The target was thiamine biosynthesis protein ThiS from Myxococcota.

Target sequence: MGLRLACRPLKPIDARRAREYAKHAMPSVHLTRHLYTFFPHLEGQHLIVEASTAGEVVAALEKLAPGIGFYICDERGRLRTHVNIFVGKQMIRDRKGLTDAVAADDEVHILQALSGG

Starting minibinder sequence: PRRRFTRADKEALTAAVIEALERDGEPLDDDDRADVDRMADARYEYAKEHPDAPVSERELRRMHDIVYETVRADVRAKRANR

Modelled complex:
Amino acid sequence: MGLRLACRPLKPIDARRAREYAKHAMPSVHLTRHLYTFFPHLEGQHLIVEASTAGEVVAALEKLAPGIGFYICDERGRLRTHVNIFVGKQMIRDRKGLTDAVAADDEVHILQALSGG
Amino acid sequence: PRRRFTRADKEALTAAVIEALERDGEPLDDDDRADVDRMADARYEYAKEHPDAPVSERELRRMHDIVYETVRADVRAKRANR
Repeated sequence: MGLRLACRPLKPIDARRAREYAKHAMPSVHLTRHLYTFFPHLEGQHLIVEASTAGEVVAALEKLAPGIGFYICDERGRLRTHVNIFVGKQMIRDRKGLTDAVAADDEVHILQALSGG
Repeated sequence: PRRRFTRADKEALTAAVIEALERDGEPLDDDDRADVDRMADARYEYAKEHPDAPVSERELRRMHDIVYETVRADVRAKRANR
């Protein structure tokens, strides 16, 4: 009962207001340099994307560089084991759904450990 | 010297990473093999859209290492959860 109220997207947000809000959510994104080996055109760019969750950041990157999302997430959309996403100084908590919120002035870091563990 | 990343390079990358993982004792299923191929294919698709984006032998070795480590980490995580 309480879960339905707490998780309710059924209360329709004004679609115009929602579009305007999402349009202004423009976090900066910083990629591990290993991704530039695969997508050289991204190196040296100041990446700013339209996104309000960690998952939307990845989806926005996919639009900029088709295929990059598969280096960040597996085919099920889950964050790869050796990849971490930070929103500011906070590591994201939801590695499976990538639902962590991202604000317009946040800096998002996508980091990749090279050596296994 | 730098050169174009070709379909043959994509196929060689896929085969080399799979062979290295199996040689190093990592049990791969069909999903893991497809995973390697999709990562290599993404770079090949990039090369088709950027015909003047050459690669060096050093960059090819780096690609191999990154794909290898990515898939190894995921394979090991699956094994740890079983």

All structures and binding outcomes described here were predicted computationally, and none was measured in an experiment.

Step 1 introduced E59I in binder helix 3, which was predicted to be beneficial and became the baseline. Like the glutamate before it, the isoleucine only grazed target Thr37, while Ile66 replaced Met63 as the binder residue resting against that threonine. These small shifts did not clearly explain the gain.

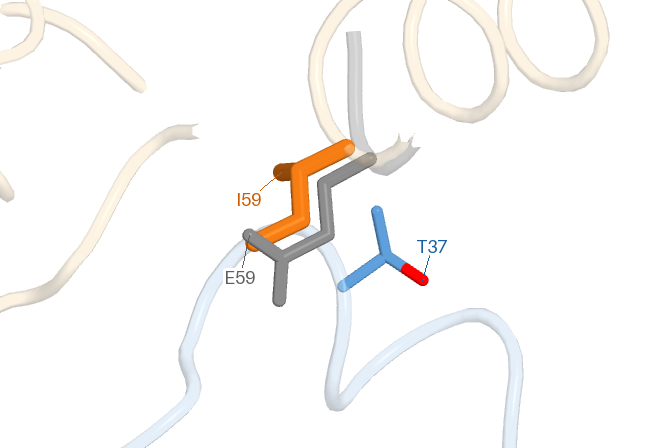
E59I beside target Thr37, with the old side chain in gray, the new one in orange and target residues in blue. Dashes in these pictures mark polar contacts in a single prediction; the text goes by what most predictions agree on, which may be fewer bonds.

In step 2, R38N+Y46E ranked far worse, and the complex could not be modelled reliably. Both positions lay in binder helix 2. Arg38 had leaned on target Phe70 and formed a salt bridge with Glu75, while Tyr46 had covered target Phe39, Pro40 and His41 and hydrogen-bonded to the histidine. Losing either the positive charge or the aromatic ring could have been responsible.

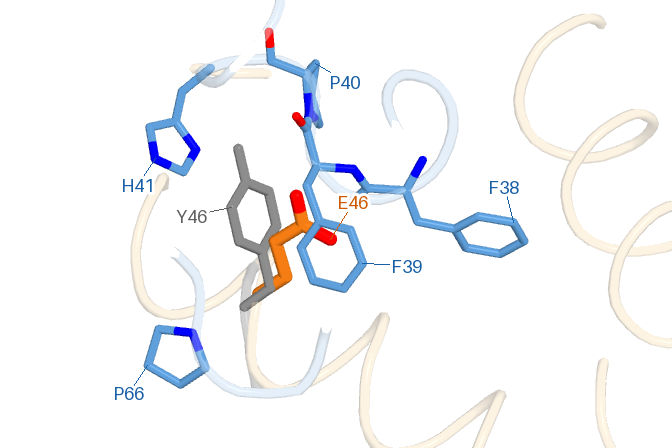
Y46E, superimposed on the earlier design's pose, with target Phe38, Phe39, Pro40, His41 and Pro66.

E49Q+I66N, in step 3, was superior by the score and was carried forward. In binder helix 2, Gln49 met target Pro66, where glutamate had made no lasting contact. In helix 3, Ile66 had lain against target His34, Thr37 and Phe38; asparagine kept the Phe38 contact and hydrogen-bonded to Gln112 on a target strand. Binder Ala42 and Ala53 also reached target Phe70 and Pro40, respectively. This step alone could not divide the credit between the mutations.

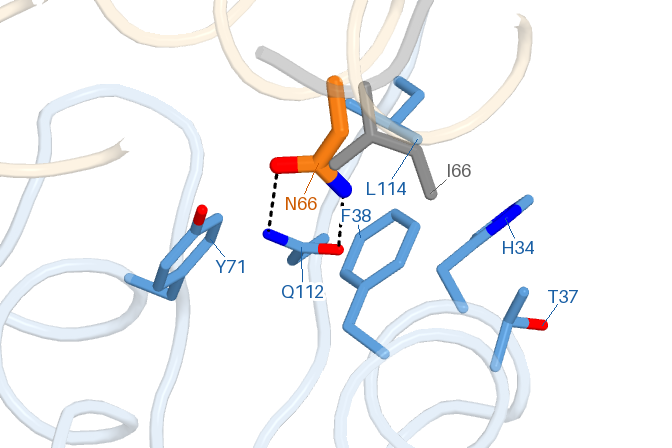
I66N with target His34, Thr37, Phe38, Tyr71, Gln112 and Leu114.

Step 4, D65E in binder helix 3, was predicted to be neutral and was not retained. Neither side chain engaged the target consistently, so lengthening it while keeping the charge presumably mattered little.

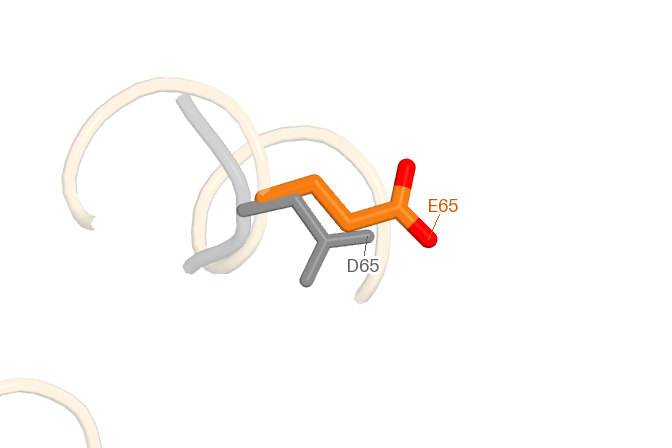
D65E, with no target residue near enough to be drawn.

E19A, in step 5, was predicted to be tolerated, without improving on the baseline, which was kept. This position in binder helix 1 lay outside the interface as either glutamate or alanine.

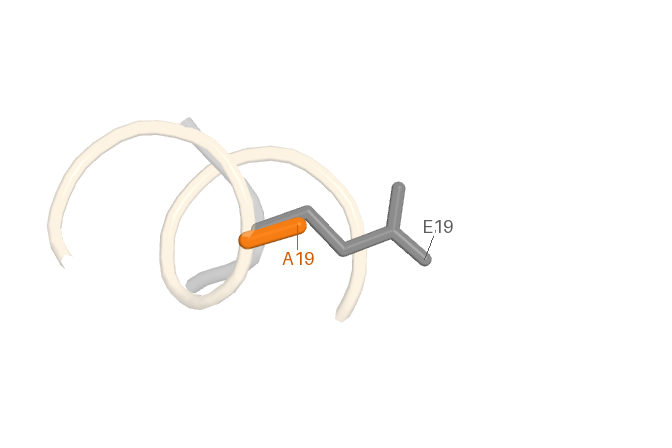
E19A, with no target residue within drawing range.

Step 6 combined A42F+A73L and was predicted to be strongly deleterious. In binder helix 2, Phe42 faced target Gly67 and Phe70 as alanine had, while in helix 3, Leu73 touched target His82 instead of Thr81. Binder Arg38 no longer lay against target Glu75, and binder Arg43 lost a hydrogen bond to the backbone of target Phe38. Added bulk may have disturbed the seating of the helices, although neither mutation was isolated.

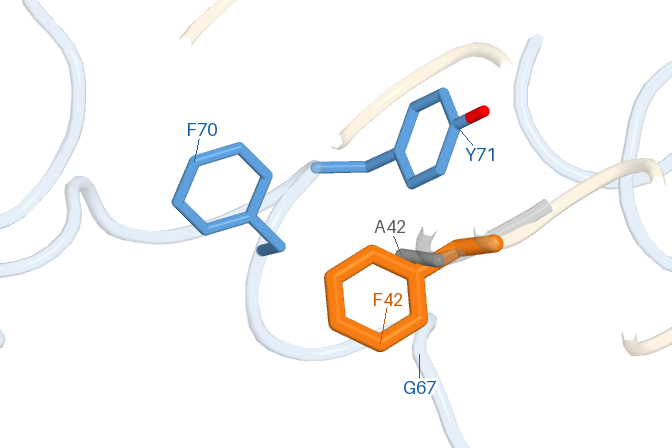
A42F with target Gly67, Phe70 and Tyr71.

In step 7, I59E+N66I restored two starting residues and was markedly inferior by the score. Binder position 59, which had settled against target Thr37 in the baseline, again only brushed it. Ile66 spread over target His34, Thr37, Phe38 and Leu114 but could not hydrogen-bond to Gln112, and the binder's Ala42, Ala53 and Ala73 lost contacts. Broader nonpolar contact at position 66 did not make up for what the pair had removed.

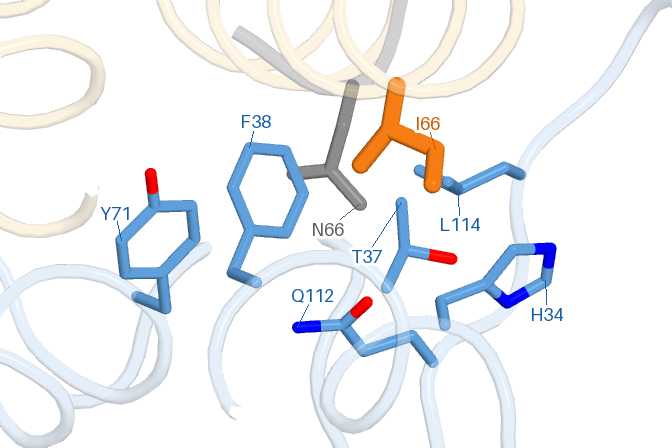
N66I with target His34, Thr37, Phe38, Tyr71, Gln112 and Leu114.

T70A+D74T, step 8, was predicted to be severely damaging. These binder helix 3 residues had held a target loop: Thr70 lay against Arg80 and hydrogen-bonded to His82, while Asp74 formed a salt bridge with Arg80 and hydrogen bonds to the backbone and side chain of Thr81. The replacements hardly reached the loop. Loss of this polar network was the likely cause, though each mutation's share was unknown.

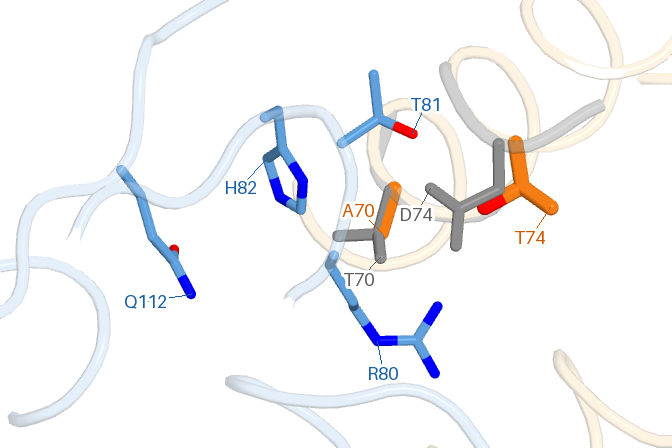
T70A and D74T with target Arg80, Thr81, His82 and Gln112.

Step 9, Q49E+D74I, ranked much worse and gave no dependable model of the complex. Binder Gln49 had touched target Pro66, and binder Asp74 had bonded to target Arg80 and Thr81. An isoleucine side chain offers neither charge nor hydrogen bonds, which plausibly explained the result, but the restored charge at position 49 may have contributed.

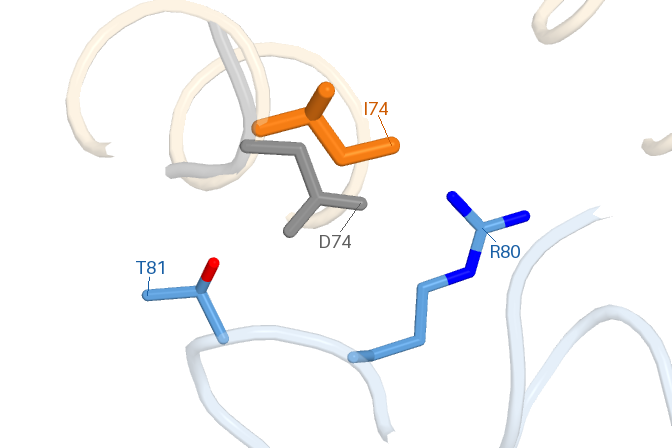
D74I, superimposed on the earlier design's pose, with target Arg80 and Thr81.

Step 10 tested N66I alone, and it ranked worse. The binder's isoleucine regained target His34 and Thr37 at the expense of the hydrogen bond to Gln112. Binder Ala42 and Ala53 drew away from target Phe70 and Pro40, and binder Arg62 approached the like-charged target Arg33. This supported a contribution from Asn66 in step 3, while the steeper fall in step 7 suggested that Ile59 also helped.

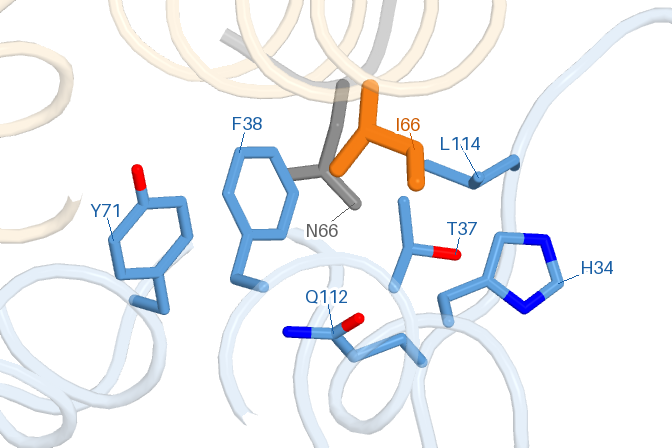
N66I among target His34, Thr37, Phe38, Tyr71, Gln112 and Leu114.

D35L, in step 11, was predicted to be highly deleterious, leaving the binder's placement uncertain. Asp35 in binder helix 2 had formed a salt bridge with target Arg80, the same arginine engaged by binder Asp74. Leucine suits a helix well, so the missing negative charge was the more probable explanation.

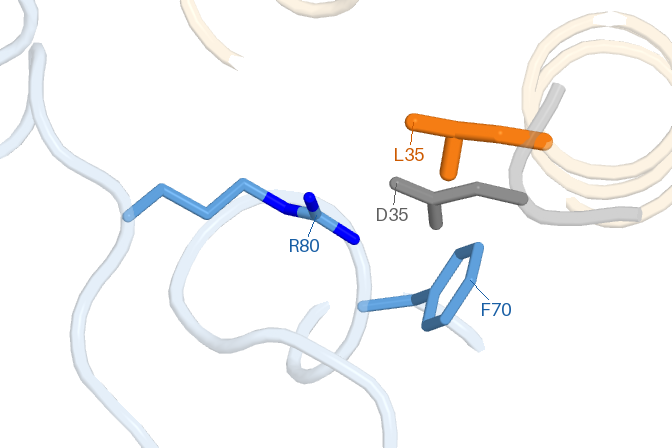
D35L with target Phe70 and Arg80.

Step 12, E19A+E45R, was predicted to be advantageous and became the new baseline. Binder position 19 remained away from the target. In binder helix 2, Glu45 had lacked a stable partner, whereas Arg45 formed a salt bridge with Glu62 on a target helix; binder Arg43 also gained contact with target Phe39. Because E19A alone had been neutral on the same baseline, the gain probably came from the charge reversal at position 45.

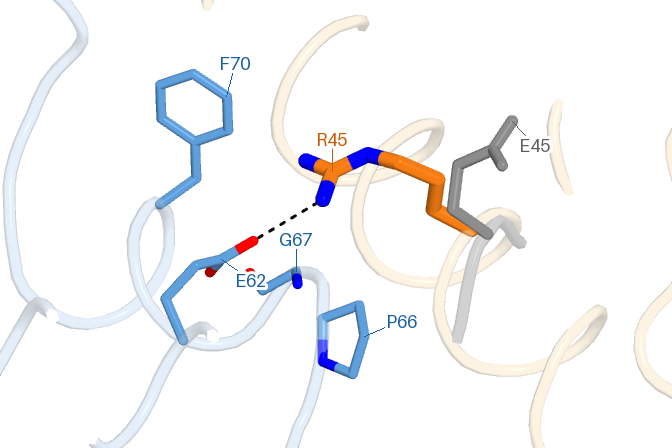
E45R with target Glu62, Pro66, Gly67 and Phe70.

In step 13, D52S+N66I proved greatly inferior by the score. Position 52, in a binder loop, had no persistent target contact before or after. Binder Ile66 touched target His34, Phe38 and Leu114 but again gave up the bond to Gln112, and the salt bridge from binder Arg45 to target Glu62 disappeared. This agreed with step 10, although an indirect effect of D52S could not be excluded.

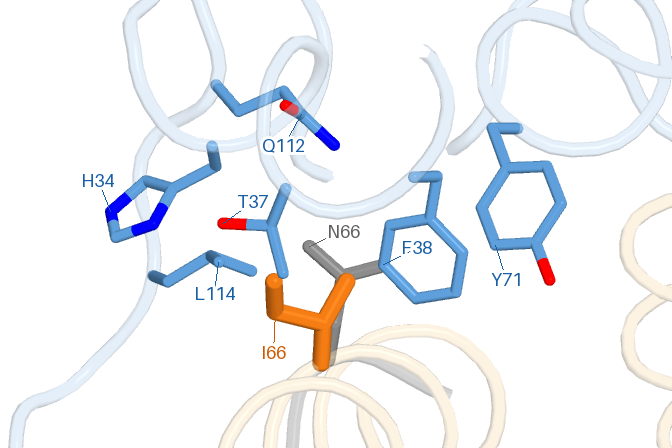
N66I alongside target His34, Thr37, Phe38, Tyr71, Gln112 and Leu114.

Step 14, D35G, ranked far below the baseline. Glycine removed the binder's salt bridge to target Arg80, and relief from the nearby negative charge of target Glu75 did not compensate. Glycine may also have loosened binder helix 2, but the lost salt bridge was the feature shared with D35L.

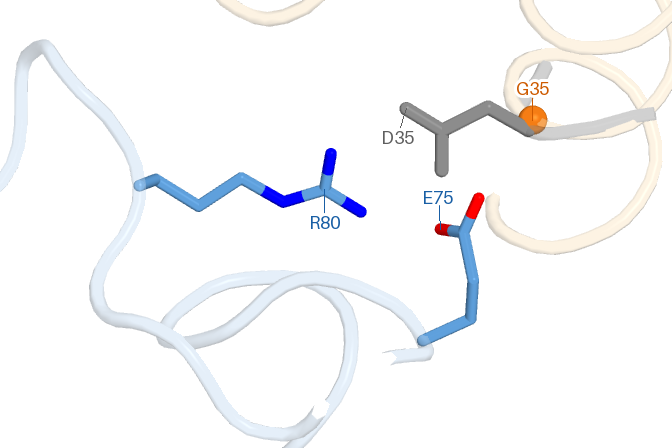
D35G with target Glu75 and Arg80.

M63T+D74N, in step 15, was predicted to be very damaging. In binder helix 3, Thr63 preserved methionine's contact with target Phe38. Asn74, although similar in shape to aspartate, lost the salt bridge to target Arg80 and the hydrogen bonds to Thr81, which it now only skimmed. Together with steps 8 and 9, this pointed to a need for the charge, with the caveat that binder Asp74 was never mutated alone.

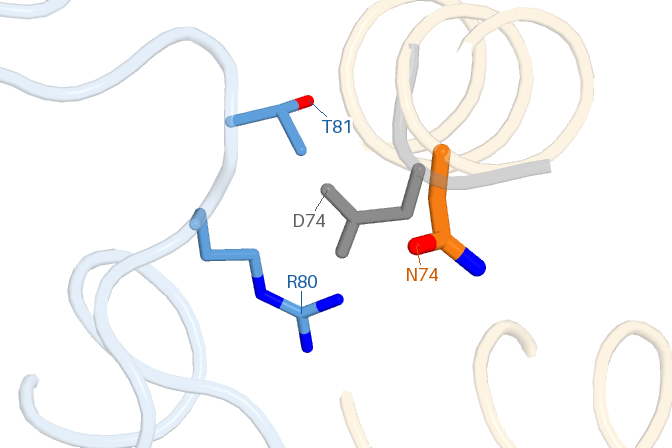
D74N with target Arg80 and Thr81.

In step 16, A42N ranked substantially worse. The binder's asparagine gained a hydrogen bond to the backbone of target Gly67 but lost alanine's contact with Phe70. Along the same helix, binder Arg38, Arg43 and Arg45 lost interactions with target Glu75, Phe39 and Glu62, respectively. As with phenylalanine in step 6, a larger side chain here seemed to keep helix 2 from lying close to the target.

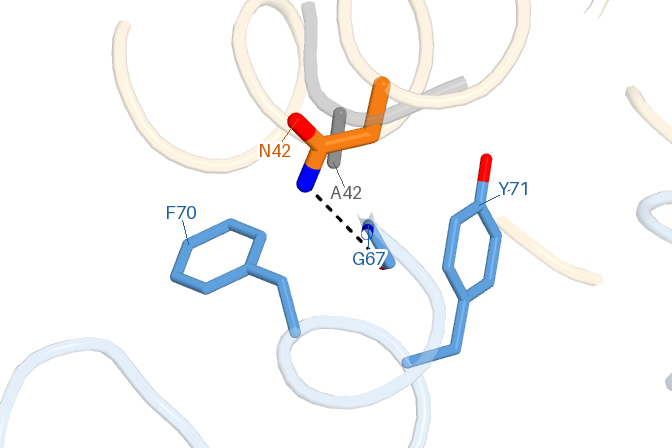
A42N with target Gly67, Phe70 and Tyr71.

Step 17, E69V+A73E in binder helix 3, was predicted to be neutral and was not adopted. Val69 rested on target Leu114, which glutamate had only approached, and Glu73 touched target His82 as well as Thr81. Binder Asp74, however, came near the target's own Asp74. The new contacts may have been minor, or offset by this repulsion.

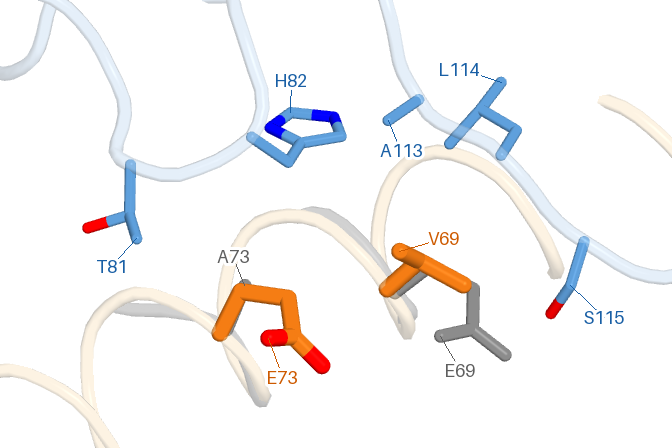
A73E and E69V with target Thr81, His82, Ala113, Leu114 and Ser115.

Y46L, in step 18, was predicted to be strongly deleterious. Binder Tyr46 had spanned target Phe39, Pro40, His41, Ala65 and Pro66, with hydrogen bonds that included those to the backbone and side chain of His41. Leucine retained only Phe39, and the neighbouring binder Arg45 lost its salt bridge to target Glu62. A hydrophobic side chain was apparently insufficient without tyrosine's reach, flat ring and hydroxyl.

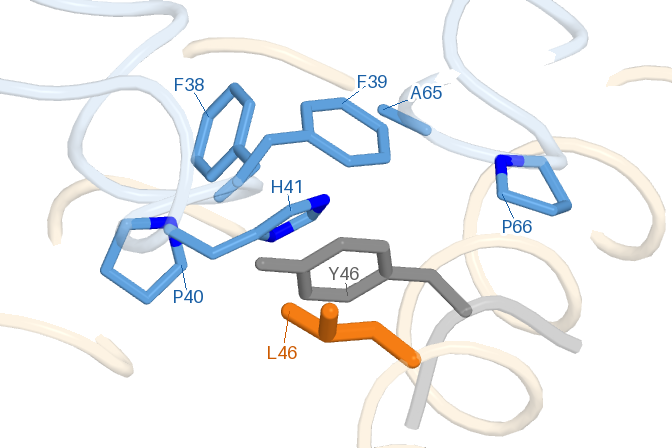
Y46L with target Phe38, Phe39, Pro40, His41, Ala65 and Pro66.

The best design overall was that of step 12, carrying E19A+E45R+E49Q+I59E's reverse, E59I, together with I66N. It ranked far better than the starting design, and its interface was predicted with confidence.

Final sequence: PRRRFTRADKEALTAAVIAALERDGEPLDDDDRADVDRMADARYRYAKQHPDAPVSERILRRMHDNVYETVRADVRAKRANR

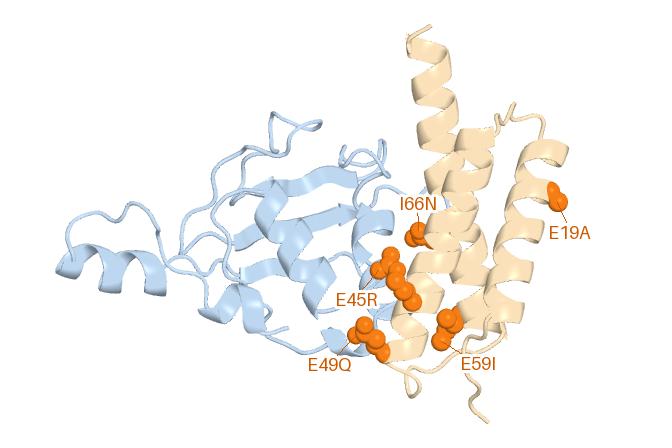
The final complex, with the target in pale blue, the binder in pale orange and side chains that differ from the start as orange spheres.

Taken together, the predictions favored a binder that met this target with helices 2 and 3. On helix 2, they favored an acidic residue at position 35 for target Arg80, a small alanine at 42 against target Gly67 and Phe70, arginine at 45 for target Glu62, and tyrosine at 46 between the target's Phe39 to His41 segment and Pro66. Binder Arg38, paired with target Glu75, and binder Gln49, against target Pro66, belonged to this face but were changed only in combinations.

On helix 3, the predictions favored isoleucine over glutamate at position 59, and asparagine over isoleucine at 66, where it could bond to target Gln112. Binder Thr70 and Asp74 supplied the polar and acidic partners for the target's Arg80 to His82 loop, again on evidence from paired mutations. Binder Arg43, Arg62 and Met63 helped cover target Phe38, and binder Met39 and Val67 met target Tyr71. Binder positions 19, 65, 69 and 73 tolerated at least one alternative.

The changes to avoid, by these predictions, were removing either acidic partner of target Arg80, enlarging binder position 42, replacing binder Tyr46 with a nonaromatic residue, and trading the hydrogen bond of binder Asn66 for extra hydrophobic contact.